# Designing a minibinder against Tha p 1

The target was the allergen Tha p 1 from Thaumetopoea pityocampa.

Target sequence: GETYSDKYDTIDVNEVLQSERLLKGYVECLLDKGRCTPDGKELKDTLPDALEHECSKCTEKQKSGADTVIRHLVNKRPELWKELAVKYDPENIYQERYKDRLESVKEH

Starting binder sequence: NKKKKGKKTKAQKAKEKIMKEAKKLLKKYEEKYGENPPKPNPKLKIGIIRLILLLMDEEEEDPDKPPSEEFIREVKKFRKALQ

Co-folded model of the target and the binder:
């Protein structure tokens, strides 16, 4: 079926997460607090559709990357997770819909 | 309070030169790896994004402020990677 563009699938998300500059750059782009790189704008433009459709149009690398990013934000950067959730899930619809998956990524 | 117009300092000219080089390197990358490119090294792909972010930061800074050490390092790394 139809998928989102794979143009940026070669980006190493772990390297992004380990770099404060890269991570903050993407987060500020998503929060409309800074300019977006081309791949950041692509992410911003597709994120609402991906949330609504459980990433059904994501490539496998995008699904794996999203899992890695969500796991990191929830466990290591919960303040960033909260800011993004306020913007993209203000009524808590997606966090409730996907709560079992979100619980499974929490570290103990 | 407006910045005096006139002769640019040696430092300002050096900053402009490195910023122009960064833009040229980004253009070279796009020409080499543009539409339907071979898959570039993942480190090169992340380097492009880091360079774009650093360049945007330099564009938003006071032109009298020297370029950041991180920006200089990233330009040098990317220059070498595109050779």
């Amino acid at each position: 079926g139809e998928t989102y563009s794979d143009k940026y699938d070669t980006i190493d998300v772990n390297e992004v997460l380990q770099s404060e500059r890269l991570l903050k750059g993407y987060v500020e782009c998503l929060l409309d607090k800074g300019r977006c790189t081309p791949d950041g704008k692509e992410l911003k433009d597709t994120l609402p559709d991906a949330l609504e459709h459980e990433c059904s149009k994501c490539t496998e690398k995008q699904k794996s990357g999203a899992d890695t990013v969500i796991r990191h934000l929830v466990n290591k950067r919960p303040e960033l997770w909260k800011e993004l959730a306020v913007k993209y899930d203000p009524e808590n619809i997606y966090q409730e819909r996907y709560k079992d998956r979100l619980e499974s990524v929490k570290e103990h | 309070n407006k910045k005096k117009k006139g002769k640019k300092t040696k430092a300002q000219k050096a900053k402009e030169k490195i910023m122009k080089e960064a833009k040229k390197l980004l253009k070279k990358y796009e020409e080499k790896y543009g539409e339907n490119p071979p898959k570039p090294n993942p480190k090169l792909k992340i380097g492009i994004i880091r360079l774009i972010l650093l360049l945007m930061d330099e564009e938003e800074e006071d032109p009298d402020k020297p370029p950041s050490e991180e920006f200089i390092r990233e330009v040098k790394k990317f220059r070498k990677a595109l050779q």

Nothing was measured in a lab: every structure and outcome here was a computed prediction.

## The binding face of helix 2

Trial 1 changed the binder's Met56 to Arg and was expected to hurt relative to the reference, meaning the best design so far, here the starting binder. Met56, in helix 2, had rested against the target's Arg35. The mutant could not be placed reliably on the target, so its contacts were unknown, but repulsion between the two arginines was a plausible cause.

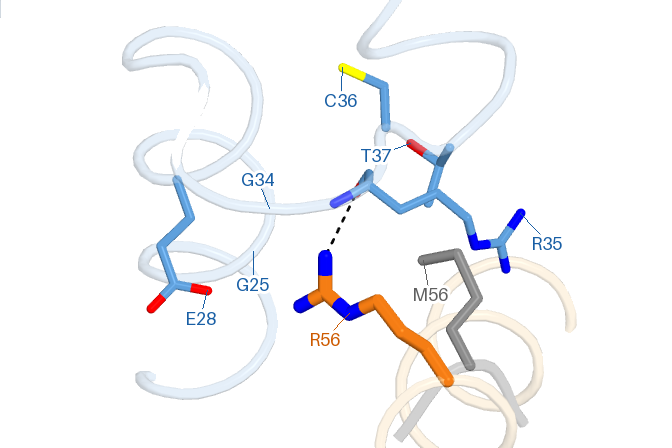
Met56 to Arg near the target's Arg35, Cys36 and Thr37, with the old side chain in gray, the new one in orange and target residues in blue. Each close-up shows one of several predicted models, with close polar atoms joined by dashes; the text follows the consensus of the predictions, so the two can differ.

Trial 2 combined Ile46 to Lys, Arg50 to Thr and Glu59 to Thr, and the set was expected to hurt. Among these helix 2 residues, Ile46 had touched the target's Glu15 and Leu22, Arg50 had shared that leucine, and Glu59 had formed a salt bridge with the target's Arg35. No dependable complex emerged, and no single mutation could be blamed.

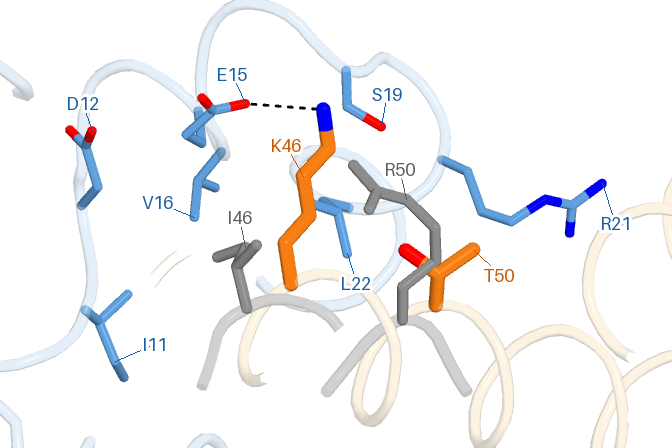
Ile46 to Lys and Arg50 to Thr near the target's Glu15, Arg21 and Leu22.

In trial 3, Ile46 to Ser was expected to make little difference, and the reference stood. Serine offered much less nonpolar surface than the isoleucine that had lain against the target's Glu15 and Leu22. With the mutant's placement uncertain, the contacts could not explain this tolerance.

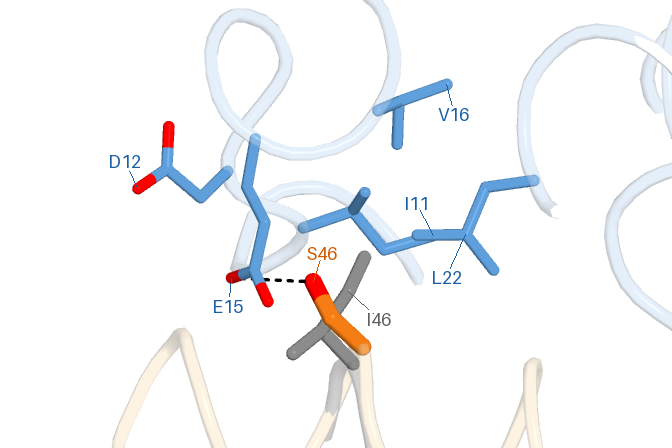
Ile46 to Ser beside the target's Glu15, Val16 and Leu22.

Trial 4 made Lys45 to Leu, Ile46 to Arg and Arg50 to Tyr, which together were expected neither to help nor to hurt. Lys45, also in helix 2, had donated a hydrogen bond to the backbone of the target's Lys7, something a leucine side chain cannot do. The modelled complex was too uncertain to show whether anything compensated, and the mutations were dropped.

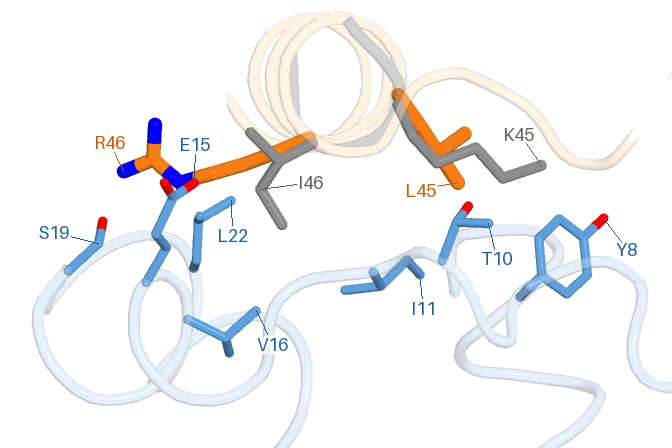
Lys45 to Leu and Ile46 to Arg near the target's Thr10, Ile11, Glu15 and Leu22.

Trial 5 changed Lys45 to Gln and was expected to help greatly. Glutamine kept the hydrogen bond to the backbone of the target's Lys7, added others to its Thr10 and the backbone of its Ile11, and nestled against both of those residues. An amide can both donate and accept hydrogen bonds, which probably suited this target loop better than lysine, a donor only. This design became the reference.

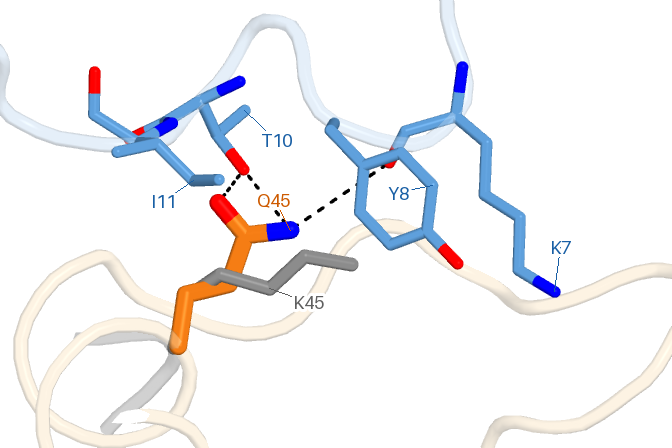
Lys45 to Gln beside the target's Lys7, Tyr8, Thr10 and Ile11.

## Around the target's Arg21, Leu22 and Arg35

Glu70 to Trp, in trial 6, was expected to hurt badly. From helix 3, Glu70 had leaned on the target's Arg21 and formed a salt bridge with it. The tryptophan variant had no trustworthy placement. Lost charge, added bulk or both could have been responsible.

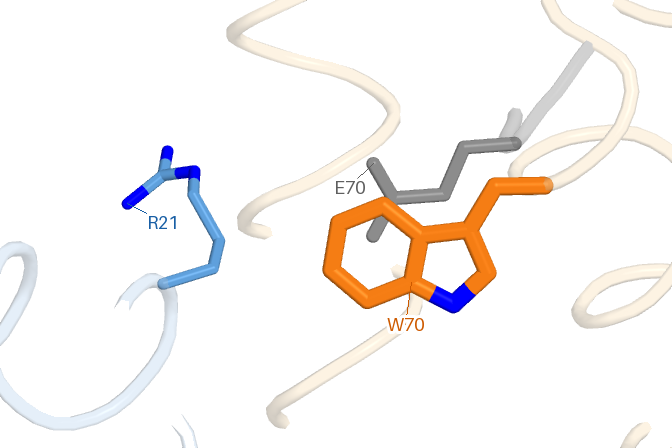
Glu70 to Trp near the target's Arg21.

Trial 7 brought together Pro37 to Asp, Met56 to Asp and Asp57 to Glu, and was expected to hurt severely. Binder position 37, in a loop, had no lasting target contact before or after. Asp56 added a salt bridge to the existing contact with the target's Arg35, and Glu57 preserved the one to its Arg21. Elsewhere the binder's loop gained contacts, but its Leu53 and Glu70 lost their packing against the target's Gly25 and Arg21, respectively. Charge pairing may have been a poor exchange for that packing, though the mutations' effects could not be separated.

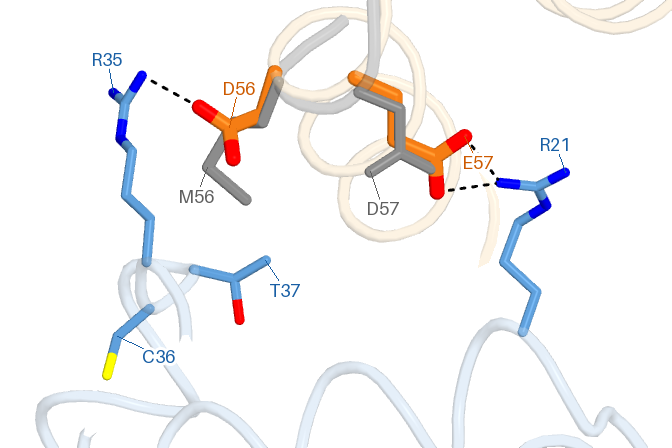
Met56 to Asp and Asp57 to Glu near the target's Arg21, Arg35 and Thr37.

Trial 8 changed only Arg50 to Val, which was expected to hurt. Valine still touched the target's Leu22, and the binder's Ile49 and Leu53 gained contacts nearby. However, the binder's Gln45 lost its hydrogen bond to the target's Thr10, and Glu70 no longer lay against the target's Arg21. The branched side chain may have altered how the helix sat.

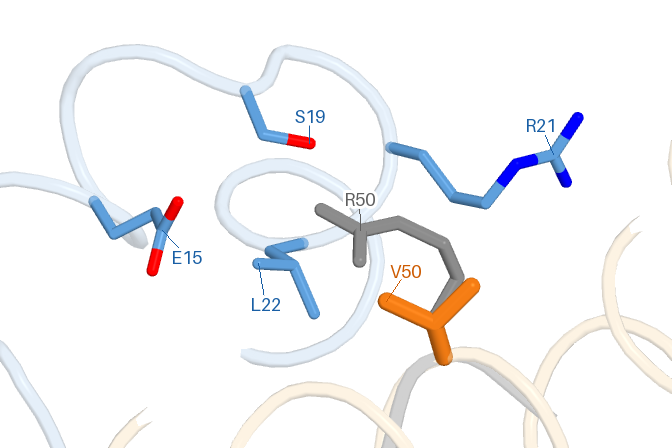
Arg50 to Val beside the target's Ser19, Arg21 and Leu22.

## The target's Lys7 to Ile11 loop and nearby helices

In trial 9, Gln45 to Gly was expected to hurt. The hydrogen bonds to the target's Lys7, Thr10 and Ile11 vanished, leaving glycine only grazing the last two. The binder's Leu53 also came away from the target's Gly25 and Thr37. New salt bridges elsewhere did not make up the difference, which suggested that the glutamine helped seat the whole helix.

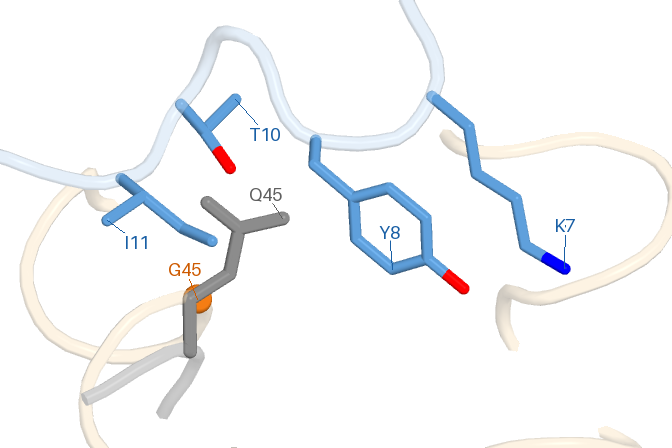
Gln45 to Gly beside the target's Lys7, Thr10 and Ile11.

Trial 10 combined Gly34 to Trp, Pro37 to Asp and Glu70 to Gln, with no real change expected. In the binder's loop, position 34 lost a backbone hydrogen bond to the target's Lys7, Asn36 took up contact with that lysine, and position 37 still had no steady partner. Gln70 replaced the salt bridge to the target's Arg21 with a hydrogen bond. The set was not kept, but it hinted that a neutral polar residue could serve at position 70 where tryptophan had not.

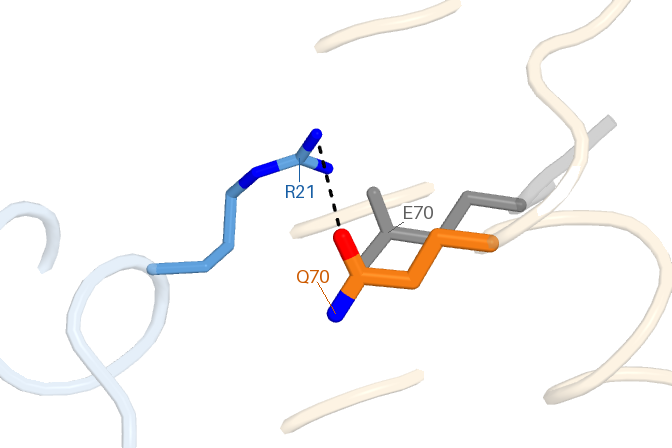
Glu70 to Gln near the target's Arg21.

Trial 11 made Gln45 to Ala, Arg50 to Tyr and Asp57 to Glu, a combination expected to hurt. Alanine merely brushed the target's Thr10. Tyr50 lay against the target's Arg21 and Leu22, and Glu57 kept the salt bridge to that arginine, but the binder's Ile46, Ile49 and Ile52 each lost packing. Losing the glutamine's hydrogen bonds was a likely contributor, as in trial 9.

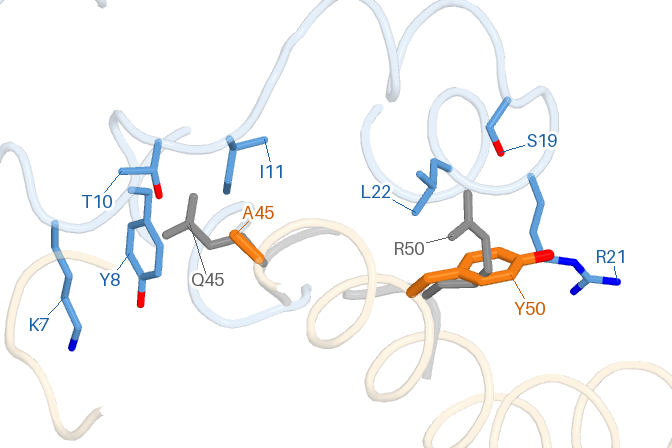
Gln45 to Ala and Arg50 to Tyr near the target's Thr10, Ile11, Arg21 and Leu22.

Arg50 to Gly, Asp57 to Glu and Glu60 to Asp, in trial 12, were expected to leave things about level and were not adopted. Gly50 scarcely reached the target's Leu22, but the binder's Ile49 gained contact with it. Glu57 still paired with the target's Arg21, and Asp60 formed a salt bridge with the target's Arg35, which Glu60 had only skimmed in the reference. These gains may have offset packing lost at binder positions 45, 50 and 70.

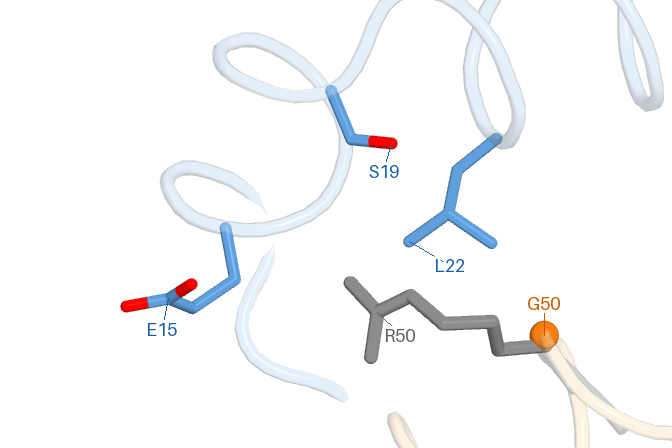
Arg50 to Gly near the target's Glu15, Ser19 and Leu22.

Trial 13 changed Gln45 to Gly, Arg50 to Met and Met56 to Asp, and was expected to hurt a great deal. The old side chains had engaged the target's Lys7 to Ile11 loop, Leu22 and Arg35, respectively, and no reliable complex showed what replaced those contacts. Gly45 alone had cost less, so the other mutations probably added to the damage.

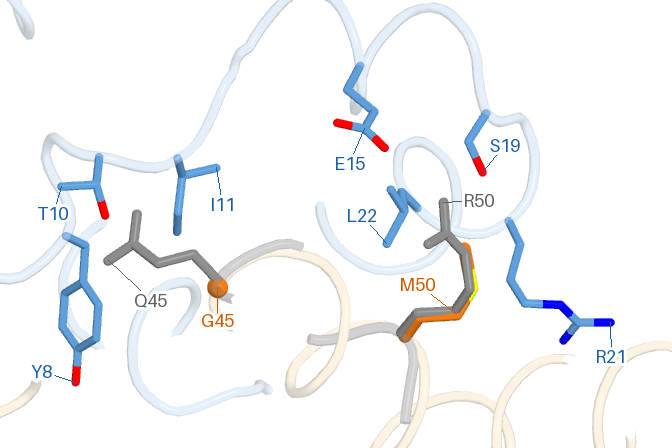
Gln45 to Gly and Arg50 to Met near the target's Thr10, Ile11 and Leu22.

## The binder's loops and helix 2

Trial 14 changed Pro37 to Gly and was expected to help. Neither residue held a steady contact with the target. Nearby, however, the binder's Glu35 gained a salt bridge with the target's Lys7, and the binder's Lys39 gained a hydrogen bond to the backbone of the target's Asp6. Glycine's flexibility may have let these neighbours settle against the target. This design, carrying Gly37 and Gln45, became the reference.

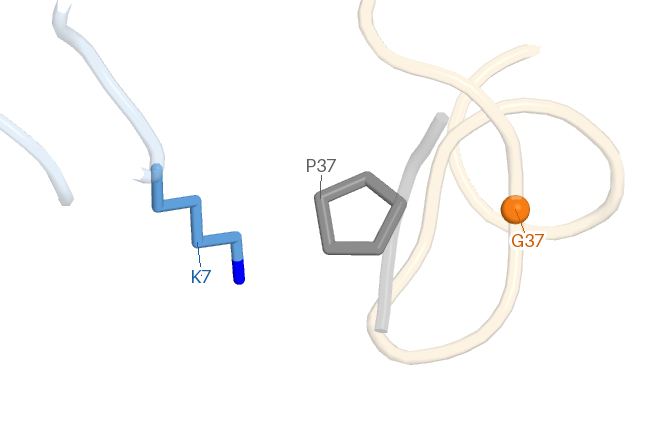
Pro37 to Gly, shown with the target's Lys7.

Trial 15 combined Arg50 to Tyr, Ile52 to Gln and Lys65 to Ala, and together they were expected to help. Tyr50 gave up arginine's hydrogen bond to the target's Ser19 but covered the target's Arg21 as well as Leu22, a reasonable setting for an aromatic ring. Position 52 moved its contact from the target's Thr37 to Pro38, while position 65, in a loop, had no persistent contact either way. Tyr50 had also appeared in trials 4 and 11 without a net gain, so it could not be credited alone. All three mutations entered the reference.

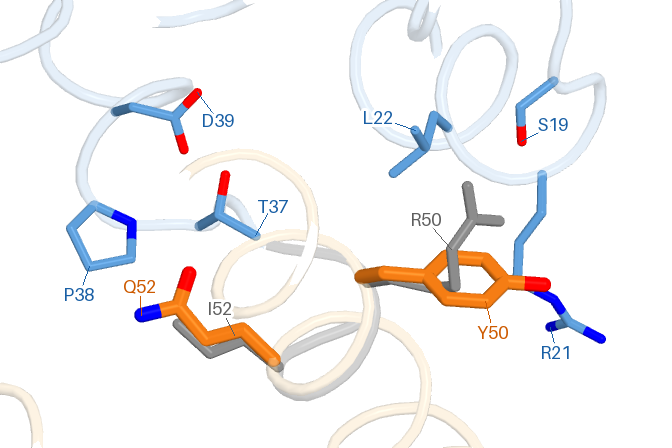
Arg50 to Tyr and Ile52 to Gln near the target's Arg21, Leu22, Thr37 and Pro38.

Trial 16 made Gln45 to Gly, Ile46 to Ser and Met56 to Asp, which were expected to hurt heavily. Gln45 had held the target's Thr10 and Ile11, Ile46 had covered its Glu15 and Leu22, and Met56 had stretched along its Arg35, Cys36 and Thr37. The mutant's position could not be predicted with confidence. Shortening all three side chains probably removed too much support along helix 2.

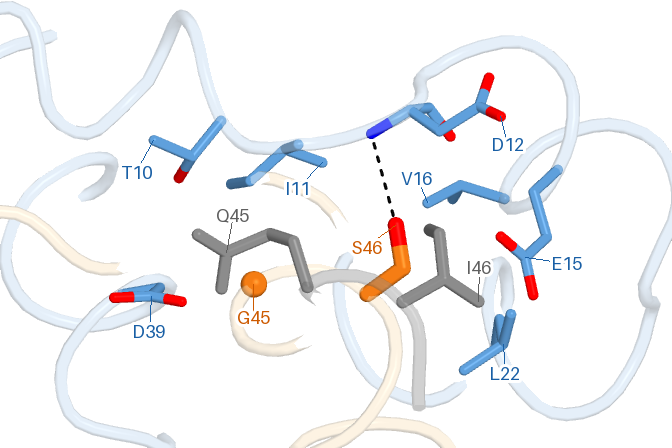
Gln45 to Gly and Ile46 to Ser near the target's Thr10, Ile11, Glu15 and Leu22.

## The whole interface

The best design came from trial 15 and carried Pro37 to Gly, Lys45 to Gln, Arg50 to Tyr, Ile52 to Gln and Lys65 to Ala. It was predicted to be far better than the start, with moderate confidence in its modelled interface.

Final binder sequence: NKKKKGKKTKAQKAKEKIMKEAKKLLKKYEEKYGENGPKPNPKLQIGIIYLQLLLMDEEEEDPDAPPSEEFIREVKKFRKALQ

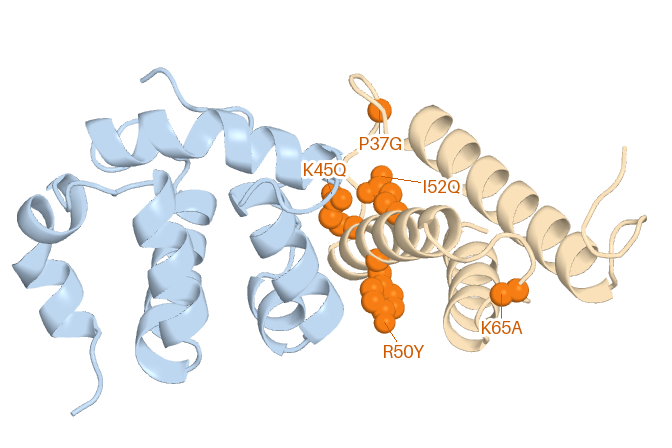
The final complex, with the target in pale blue, the binder in pale orange and side chains that differ from the start as orange spheres.

The predictions favored a binder whose helix 2 carried most of the interface. The clearest preference was glutamine at position 45, hydrogen bonding to the target's loop around Thr10. Glycine was preferred to proline at position 37, and in the final design the nearby Lys39 formed a salt bridge with the target's Asp6.

The favored packing surface was largely nonpolar. The binder's Ile46, Ile49, Tyr50, Leu53 and Leu54 covered the region around the target's Ile11, Arg21 and Leu22, while the binder's Gln52 and Met56 met the target's Arg35 to Pro38 stretch. Acidic binder residues faced the target's arginines, with Asp57 and Glu70 at Arg21 and Glu59 at Arg35. Tyr50 and Gln52 were favored only as part of a set, and the roles of Ile49, Leu53 and Leu54 rested on modelled contacts alone.

The predictions argued against glycine at binder position 45, valine at 50, arginine at 56 and tryptophan at 70. Every combination containing Asp56 was also expected to hurt greatly, even when it made a salt bridge, so methionine's long, uncharged side chain remained the favored choice there.